User: A lysine on a target loop stands out at this site, with both acidic and nonpolar binder side chains gathered around it. The target is ribosomal RNA small subunit methyltransferase J from Chromatiales, and the design is a 74-residue minibinder.

Target sequence: MAIGQLAVASLPVVACRPEVDGAAAGRLQAFVATWGLDWVEAPGESPARFTLVIDQGRIGLIPPRDRPDLGSLPLVIDFADDPRFARPLARKDALARATGWKGGYRPPVVDLTTGLGRDAWALASGGCEVTAVERHPVVWLLLTDAIERAAEDPALAAIAARIEPVFGDVLGAEPPALHASEETVWYLDPMFPERKKSALVKKPMRIFHQLVGEDPDAAALFAWARTQPGARWVVKRSPGAPTIDATTPDIDYRSGRLRFDVYLG

Starting binder: SKRRLSPSELRKYRFQFADLEDNAEDFQEKKRSGRATDEDREKLQRLYDRILRKFGGSPEADDDLREIKEYMDQ

In silico complex, binder last:
């Protein structure tokens, strides 16, 4: 299996030694071994790099000390106590409409840019089976840690069971194997520079953007997805942003400061 | 004789026609509340035209498409 396009030595990340054993500590240790990360004994020992930590049994990512604008709290993916997920996504919500929920039908979704997993979780909360593709190894680590914790929580386990995280880059030399059919909904939320500049972007998303950078091949990713079998392709955009390529969407749905461009099969 | 839709084409048609129904209802609700714009009408018409181009002339779709067009134009 190919591990993402990022070179191991180029990850700007160190790991803080866990003080207690546990499932998260085990995942962190395996990650450090796989990616050859430096260990530190305390956060902040490498002030220019991000630090992976165990925060209350969860893997978290502390921003570089040299970036005080990003704060000092760890970025943790955690679906348990997030107001965004206080209730399941409903059929009349824009994301549900964009991905083609009809009556009781919940389509299979491939989320090609899953990131922090917020949209994948929302779709799964409403009943979709979701394949969540992530090519950044650190983000994938944070996401899989969160999904495993949710799988152990009786209130969340059914939702977690509908999400399959997949590590890889579909545009890479050895793309991950993905199950797709004529029913598949392809979902993209590519990161564009204009969204990074908003004063309303919260610190967890700013930390994420600093870690992963831009998605310079967003149009290529969409073009690739359009060669796959599927029922529809959905692209999340800012309301004023251009479409992902020259093609006019068949439908668009708007909700607050979001637009979902829908391309039908 | 009219072109028949294959089983896979018929499934695709049914889902896309459901999209058209939902969007036509959204437009009519905006129209009843005085919020409909020319752009709203143009987007709905474009979706209709796409579905007509792909599935029109088929006995499985023709009555549906005639009826929804009448509804859209109310």
């Amino acid at each position: 299996m190919a591990i993402g396009q990022l070179a191991v030595a180029s990850l700007p990340v160190v790991a803080c030694r866990p003080e207690v054993d546990g499932a998260a500590a085990g995942r962190l240790q395996a990650f450090v071994a796989t990616w050859g990360l430096d260990w530190v004994e305390a956060p902040g020992e490498s002030p220019a790099r991000f630090t992976l930590v165990i925060d209350q049994g969860r893997i978290g990512l502390i921003p570089p000390r040299d970036r005080p604008d990003l704060g000092s709290l760890p970025l943790v993916i955690d679906f348990a106590d997030d107001p965004r997920f206080a209730r399941p996504l409903a059929r009349k919500d824009a994301l549900a409409r964009a991905t083609g929920w009809k009556g009781g039908y919940r389509p299979p979704v491939v989320d090609l840019t899953t990131g922090l997993g917020r949209d994948a979780w929302a779709l799964a909360s409403g009943g979709c089976e979701v394949t969540a593709v992530e090519r950044h190894p650190v983000v994938w680590l944070l996401l899989t840690d969160a999904i495993e914790r949710a799988a152990e929580d009786p209130a969340l386990a059914a939702i977690a069971a509908r999400i399959e995280p997949v590590f890889g880059d579909v545009l890479g030399a050895e793309p991950p194997a993905l199950h797709a059919s004529e029913e598949t909904v392809w979902y993209l939320d590519p990161m564009f520079p204009e969204r990074k500049k908003s004063a309303l972007v919260k610190k967890p998303m700013r930390i994420f953007h600093q870690l992963v950078g831009e998605d310079p091949d967003a149009a290529a990713l969409f073009a690739w997805a359009r060669t796959q079998p599927g029922a529809r392709w959905v692209v999340k955009r800012s309301p004023g942003a251009p479409t992902i390529d020259a093609t006019t969407p068949d439908i668009d749905y708007r909700s607050g400061r979001l637009r979902f461009d829908v391309y039908l099969g | 004789s009219k072109r028949r839709l294959s089983p896979s084409e018929l499934r695709k048609y049914r889902f896309q026609f459901a999209d058209l129904e939902d969007n036509a209802e959204d437009f009519q609700e905006k129209k009843r509340s005085g919020r409909a714009t020319d752009e709203d009408r143009e987007k709905l018409q474009r979706l209709y035209d796409r579905i007509l181009r792909k599935f029109g002339g088929s006995p499985e779709a023709d009555d549906d498409l005639r009826e929804i067009k009448e509804y859209m134009d109310q």

How do they meet?

Advisor: All structures and binding effects here are computed, with nothing measured in an assay. That lysine is target K102, met by F15, A18, D19 and D22 on binder helix 1. Helix 2 faces the target strand around D250 and the chain end at L264 and G265. Each candidate is compared with the parent sequence, meaning the best design so far.

User: Tell me if R50K+K54V compromises binding.

Advisor: No, predicted binding is about the same, so the parent sequence stays. On helix 2, K50 keeps the salt bridge to target D250 and the hydrogen bond to the L264 backbone. Both mutated positions lose their hydrogen bonds to the target G265 backbone, which seem dispensable here.

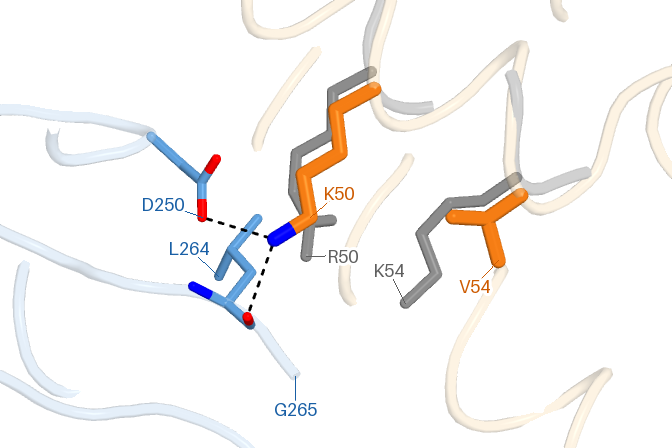
R50K+K54V near target D250, L264 and G265, with old side chains gray, new ones orange and target residues blue. Each close-up shows one of several predicted models, with close polar atoms joined by dashes; some don't hold up in repeat predictions, and the text doesn't count them.

User: What happens to binding in the D19W candidate?

Advisor: It is predicted to drop sharply, and the mutation is discarded. Binder D19 forms salt bridges with target K102 and R232 and rests against I251. With tryptophan, no reliable bound arrangement emerges. A bulky, neutral ring probably suits this spot between positive charges poorly.

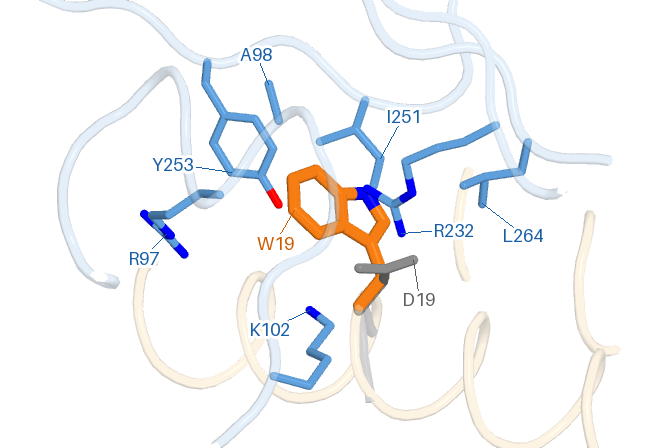
D19W laid onto the parent sequence's pose, with target residues including K102, R232 and I251.

User: Does K12Q compromise recognition of the target?

Advisor: No, modelled recognition is essentially unaffected, and K12 stays. Lysine and glutamine at this helix 1 position both just graze target G265, so there appears to be little to lose.

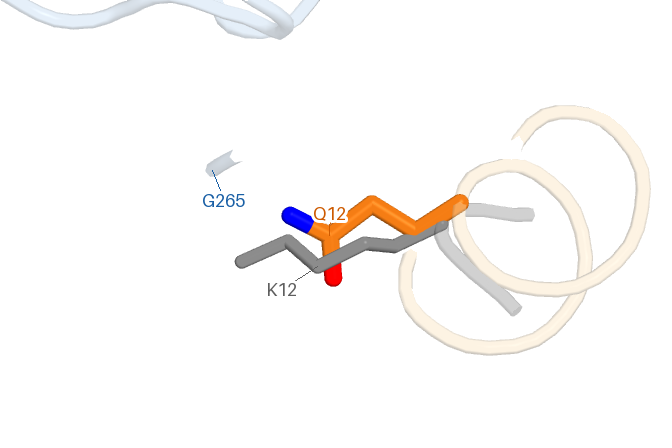
K12Q beside target G265.

User: Is binding to the target worse or better with D22E?

Advisor: Better, by prediction, and E22 joins the parent sequence. Either acid forms a salt bridge with target K102. Glutamate's extra methylene may let it reach the lysine more comfortably.

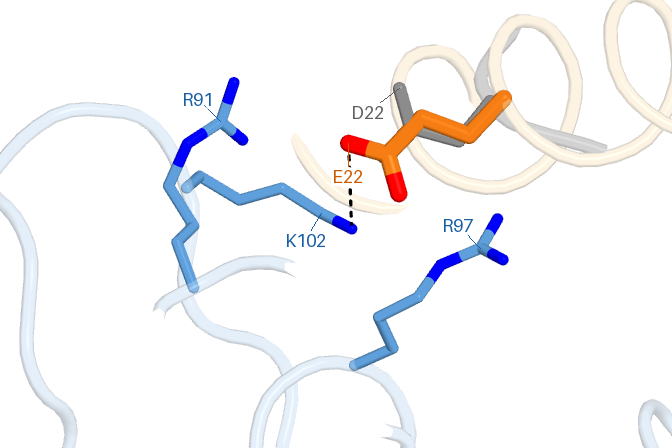
D22E with target R91, R97 and K102.

User: If we make F15Q, do we lose affinity?

Advisor: No, computed affinity is roughly kept, though F15 stays in the parent sequence. Its ring lies against target K102 and Y105, whereas glutamine only brushes those and R232. Binder R11 also loses its salt bridge to target E183. Apparently neither interaction is essential.

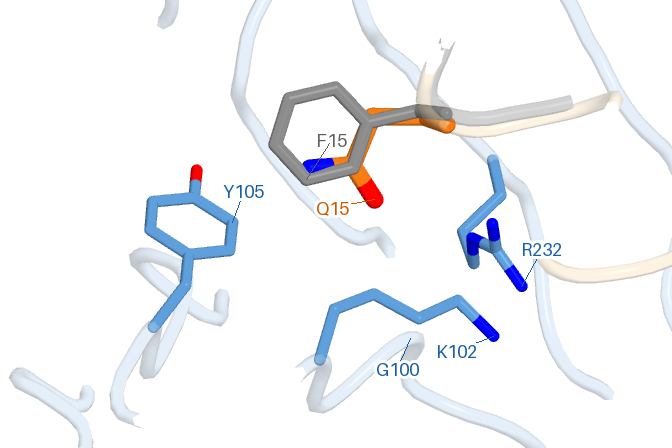
F15Q with target G100, K102, Y105 and R232.

User: Which direction does binding move with K43L?

Advisor: Downward in the prediction, so K43 is retained. This helix 2 lysine pairs with target D252, despite sitting near the positive R254. Leucine only skims target P249, D250 and D252. The salt bridge seems to outweigh any repulsion from R254.

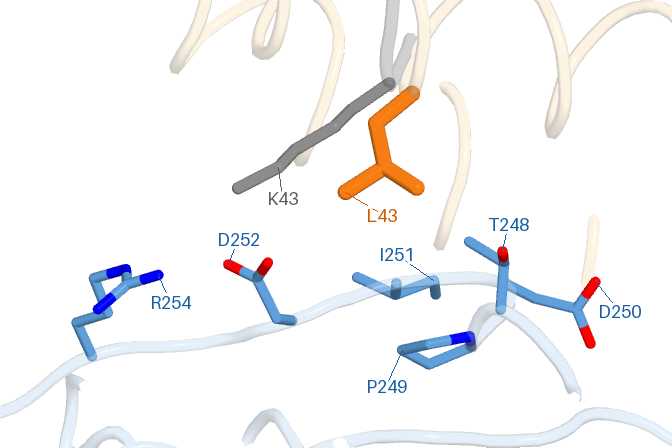
K43L with target residues including P249, D250, D252 and R254.

User: Tell me if A18L+N23F compromises binding.

Advisor: Yes, predicted binding is badly compromised, and neither mutation is kept. L18 leans on target K102 as alanine does, and binder R11 gains packing against target E183. However, F23 loses asparagine's hydrogen bond to target Y253 and scarcely reaches I251 and D252. That loss may matter, but so may the added bulk at position 18.

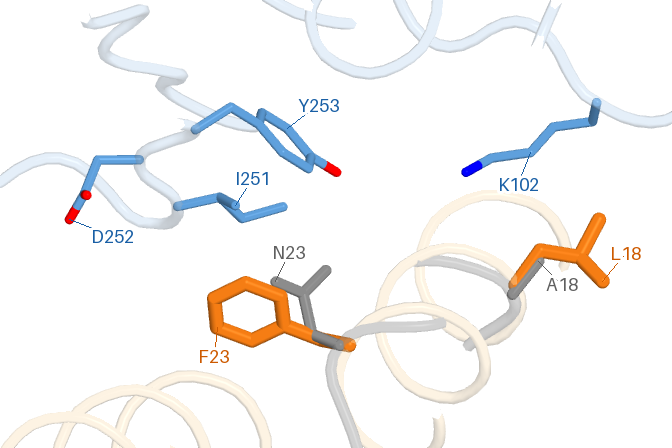
A18L+N23F with target K102, I251, D252 and Y253.

User: What happens to binding with K12R+E22R?

Advisor: It is expected to fall steeply, leaving the parent sequence unchanged. The candidate cannot be placed on the target with confidence. Binder K12 has only a glancing contact with target G265 to lose, while E22 pairs with target K102. Putting a positive charge opposite that lysine is the likelier problem, though this pair cannot establish it.

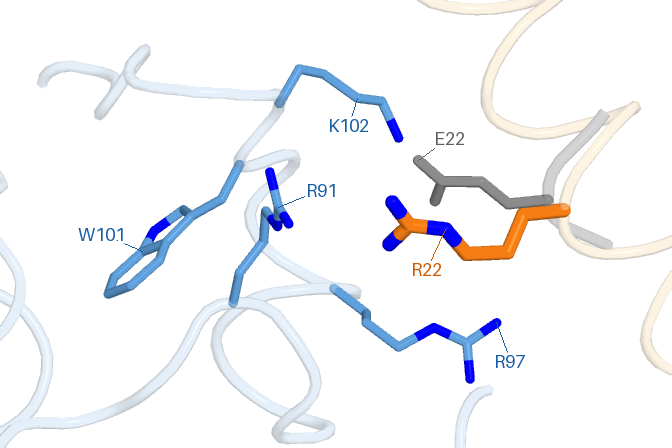
E22R with target R91, R97, W101 and K102.

User: Does E22Y+D26Q compromise recognition of the target?

Advisor: Yes, modelled recognition suffers, and the pair is set aside. Y22 hydrogen bonds to target R97 and lies against R97 and Y253, while binder D19 gains a hydrogen bond to Y253. But positions 19 and 22 lose their salt bridges to target K102, and position 26 loses its bridge to R97. Neutral contacts seem an inadequate substitute on this basic patch.

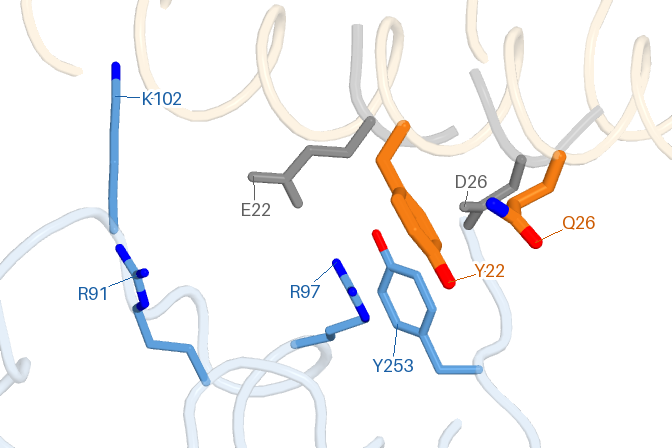
E22Y+D26Q with target R91, R97, K102 and Y253.

User: Is binding worse or better with N23I+K43D?

Advisor: Much worse, as predicted by the model, so both are dropped. I23 trades the hydrogen bond to target Y253 for nonpolar contact with I251 and Y253. D43 turns the salt bridge with target D252 into a meeting of negative charges. Both changes plausibly contribute.

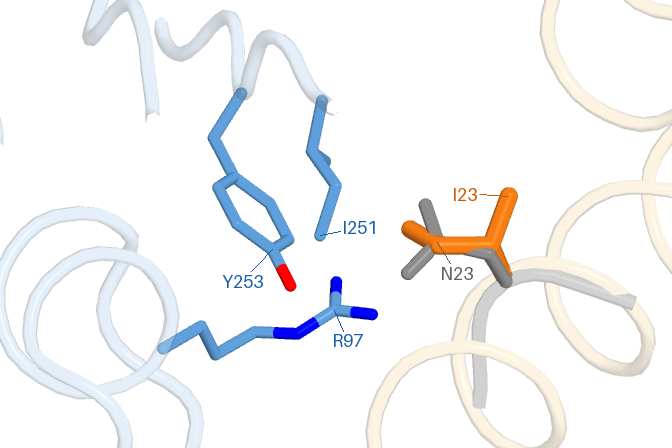
N23I with target R97, I251 and Y253.

User: If we make K43E+L47I, do we lose affinity?

Advisor: Yes, computed affinity falls a long way, and the parent sequence stands. There, binder K43 pairs with target D252 and L47 sits against target I251, but the candidate has no dependable docked position. An acid facing D252 is again suspect, although isoleucine's different branching could also disturb the fit.

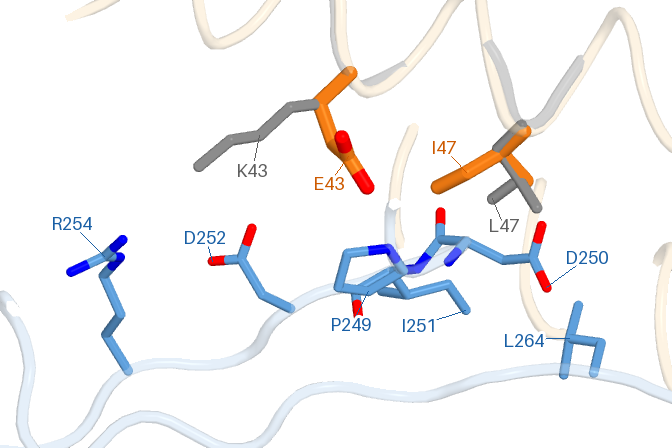
K43E+L47I laid onto the parent sequence's pose, with target residues including I251, D252 and R254.

User: Which direction does binding move with Q74R?

Advisor: Upward in the prediction, and R74 is carried forward. Neither glutamine nor arginine at the binder's tail makes lasting contact with the target, so the contacts do not explain the gain.

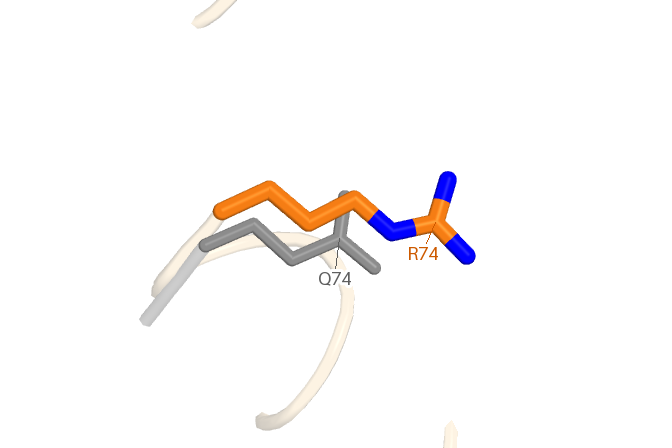
Q74R, with no target residue close enough to draw.

User: Tell me if K12R+D63E compromises binding.

Advisor: It doesn't; predicted binding strengthens, and both mutations enter the parent sequence. R12 keeps lysine's contact with target G265 and adds a salt bridge to E182. Position 63, on helix 3, has no stable target contact before or after. The new bridge is a plausible cause, though it is not isolated. This also points to E22R as the trouble in K12R+E22R.

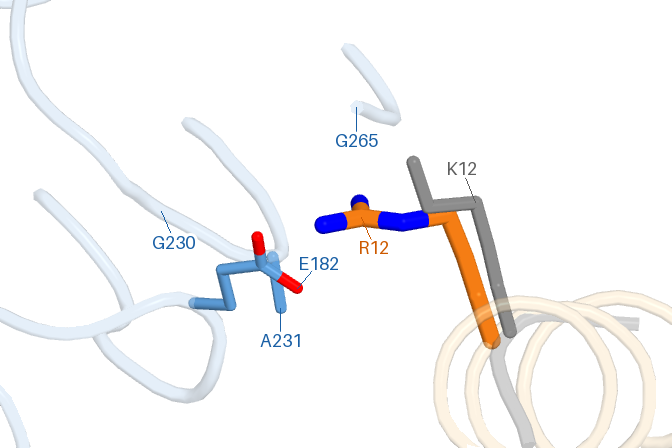
K12R with target E182, G230, A231 and G265.

User: What happens to binding in the R50Y candidate?

Advisor: It is expected to go down, so R50 remains. Tyrosine still rests on target D250 and L264, but loses the D250 salt bridge and the backbone hydrogen bonds to L264 and G265. Binder Q16 also loses its bond to G265. Since lysine is tolerated at position 50, positive charge probably matters there.

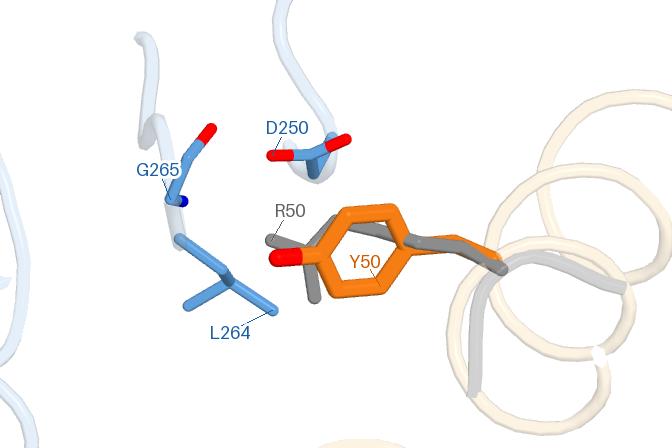
R50Y with target D250, L264 and G265.

User: Does F15M+L47Q compromise recognition of the target?

Advisor: Yes, modelled recognition is severely compromised, and neither is adopted. M15 still contacts target K102 and Y105, and Q47 still meets I251. Binder R50 loses its hydrogen bond to target G265, while binder N23 gains one to target R97. These shifts hardly explain so large a drop. Given that position 15 tolerates glutamine, I suspect the polar Q47 against hydrophobic I251.

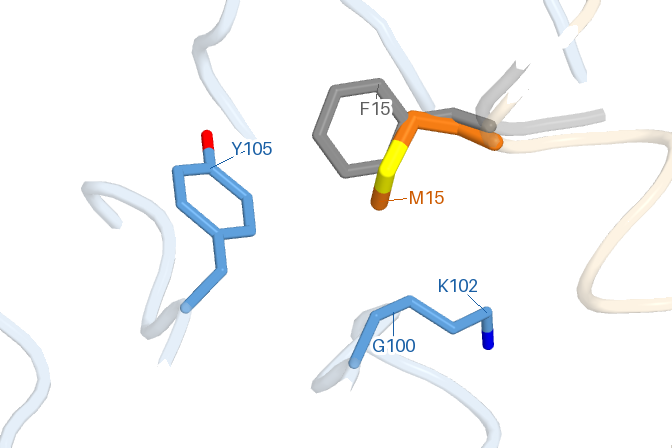
F15M with target G100, K102 and Y105.

User: Is binding worse or better with S33K+E67K?

Advisor: Better, according to the prediction, and both are kept. Neither position 33 on helix 1 nor 67 on helix 3 holds a target contact before or after, so contacts offer no explanation. As with Q74R, the binder becomes more positive, which might act at long range.

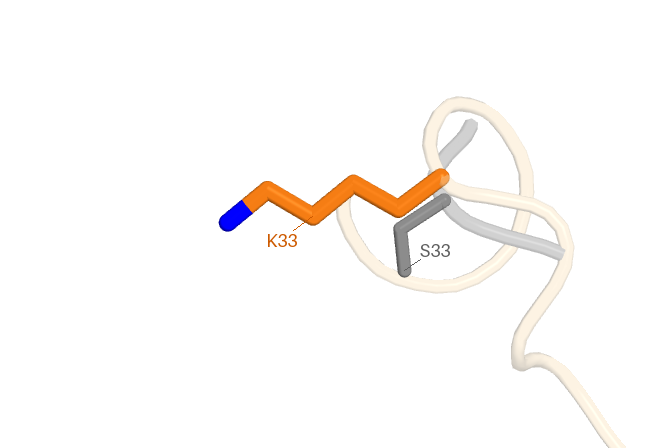
S33K, with no target residue near enough to show.

User: Which design is best overall?

Advisor: The one carrying K12R+D22E+S33K+D63E+E67K+Q74R. It is predicted to bind far better than the start, with a confidently modelled interface.

Final binder: SKRRLSPSELRRYRFQFADLEENAEDFQEKKRKGRATDEDREKLQRLYDRILRKFGGSPEADEDLRKIKEYMDR

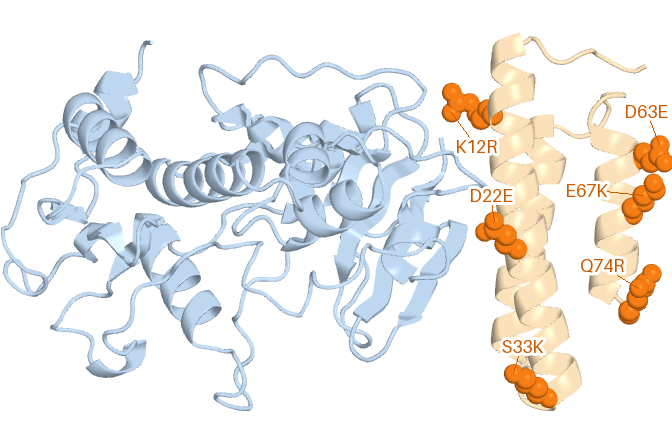
The whole final complex, with the target pale blue, the binder pale orange and side chains that differ from the start as orange spheres.

User: What does this target want from a binder?

Advisor: The predictions favor an acidic face on helix 1: D19 against target K102 and R232, glutamate at 22 against K102, and D26 against R97. On helix 2 they favor lysine at 43 for target D252 and arginine or lysine at 50 for D250. The best design also has R12 reaching target E182, N23 hydrogen bonding to Y253 and L47 against I251, although evidence for these, as for D26, comes only from paired mutations.

Binder positions 15 and 54 look more forgiving, and extra positive charge away from the interface may help. The predictions argue against a bulky ring at 19, a positive charge at 22, losing the positive charge at 43 or 50 and, more tentatively, hydrophobic residues at 23 or replacing the leucine at 47.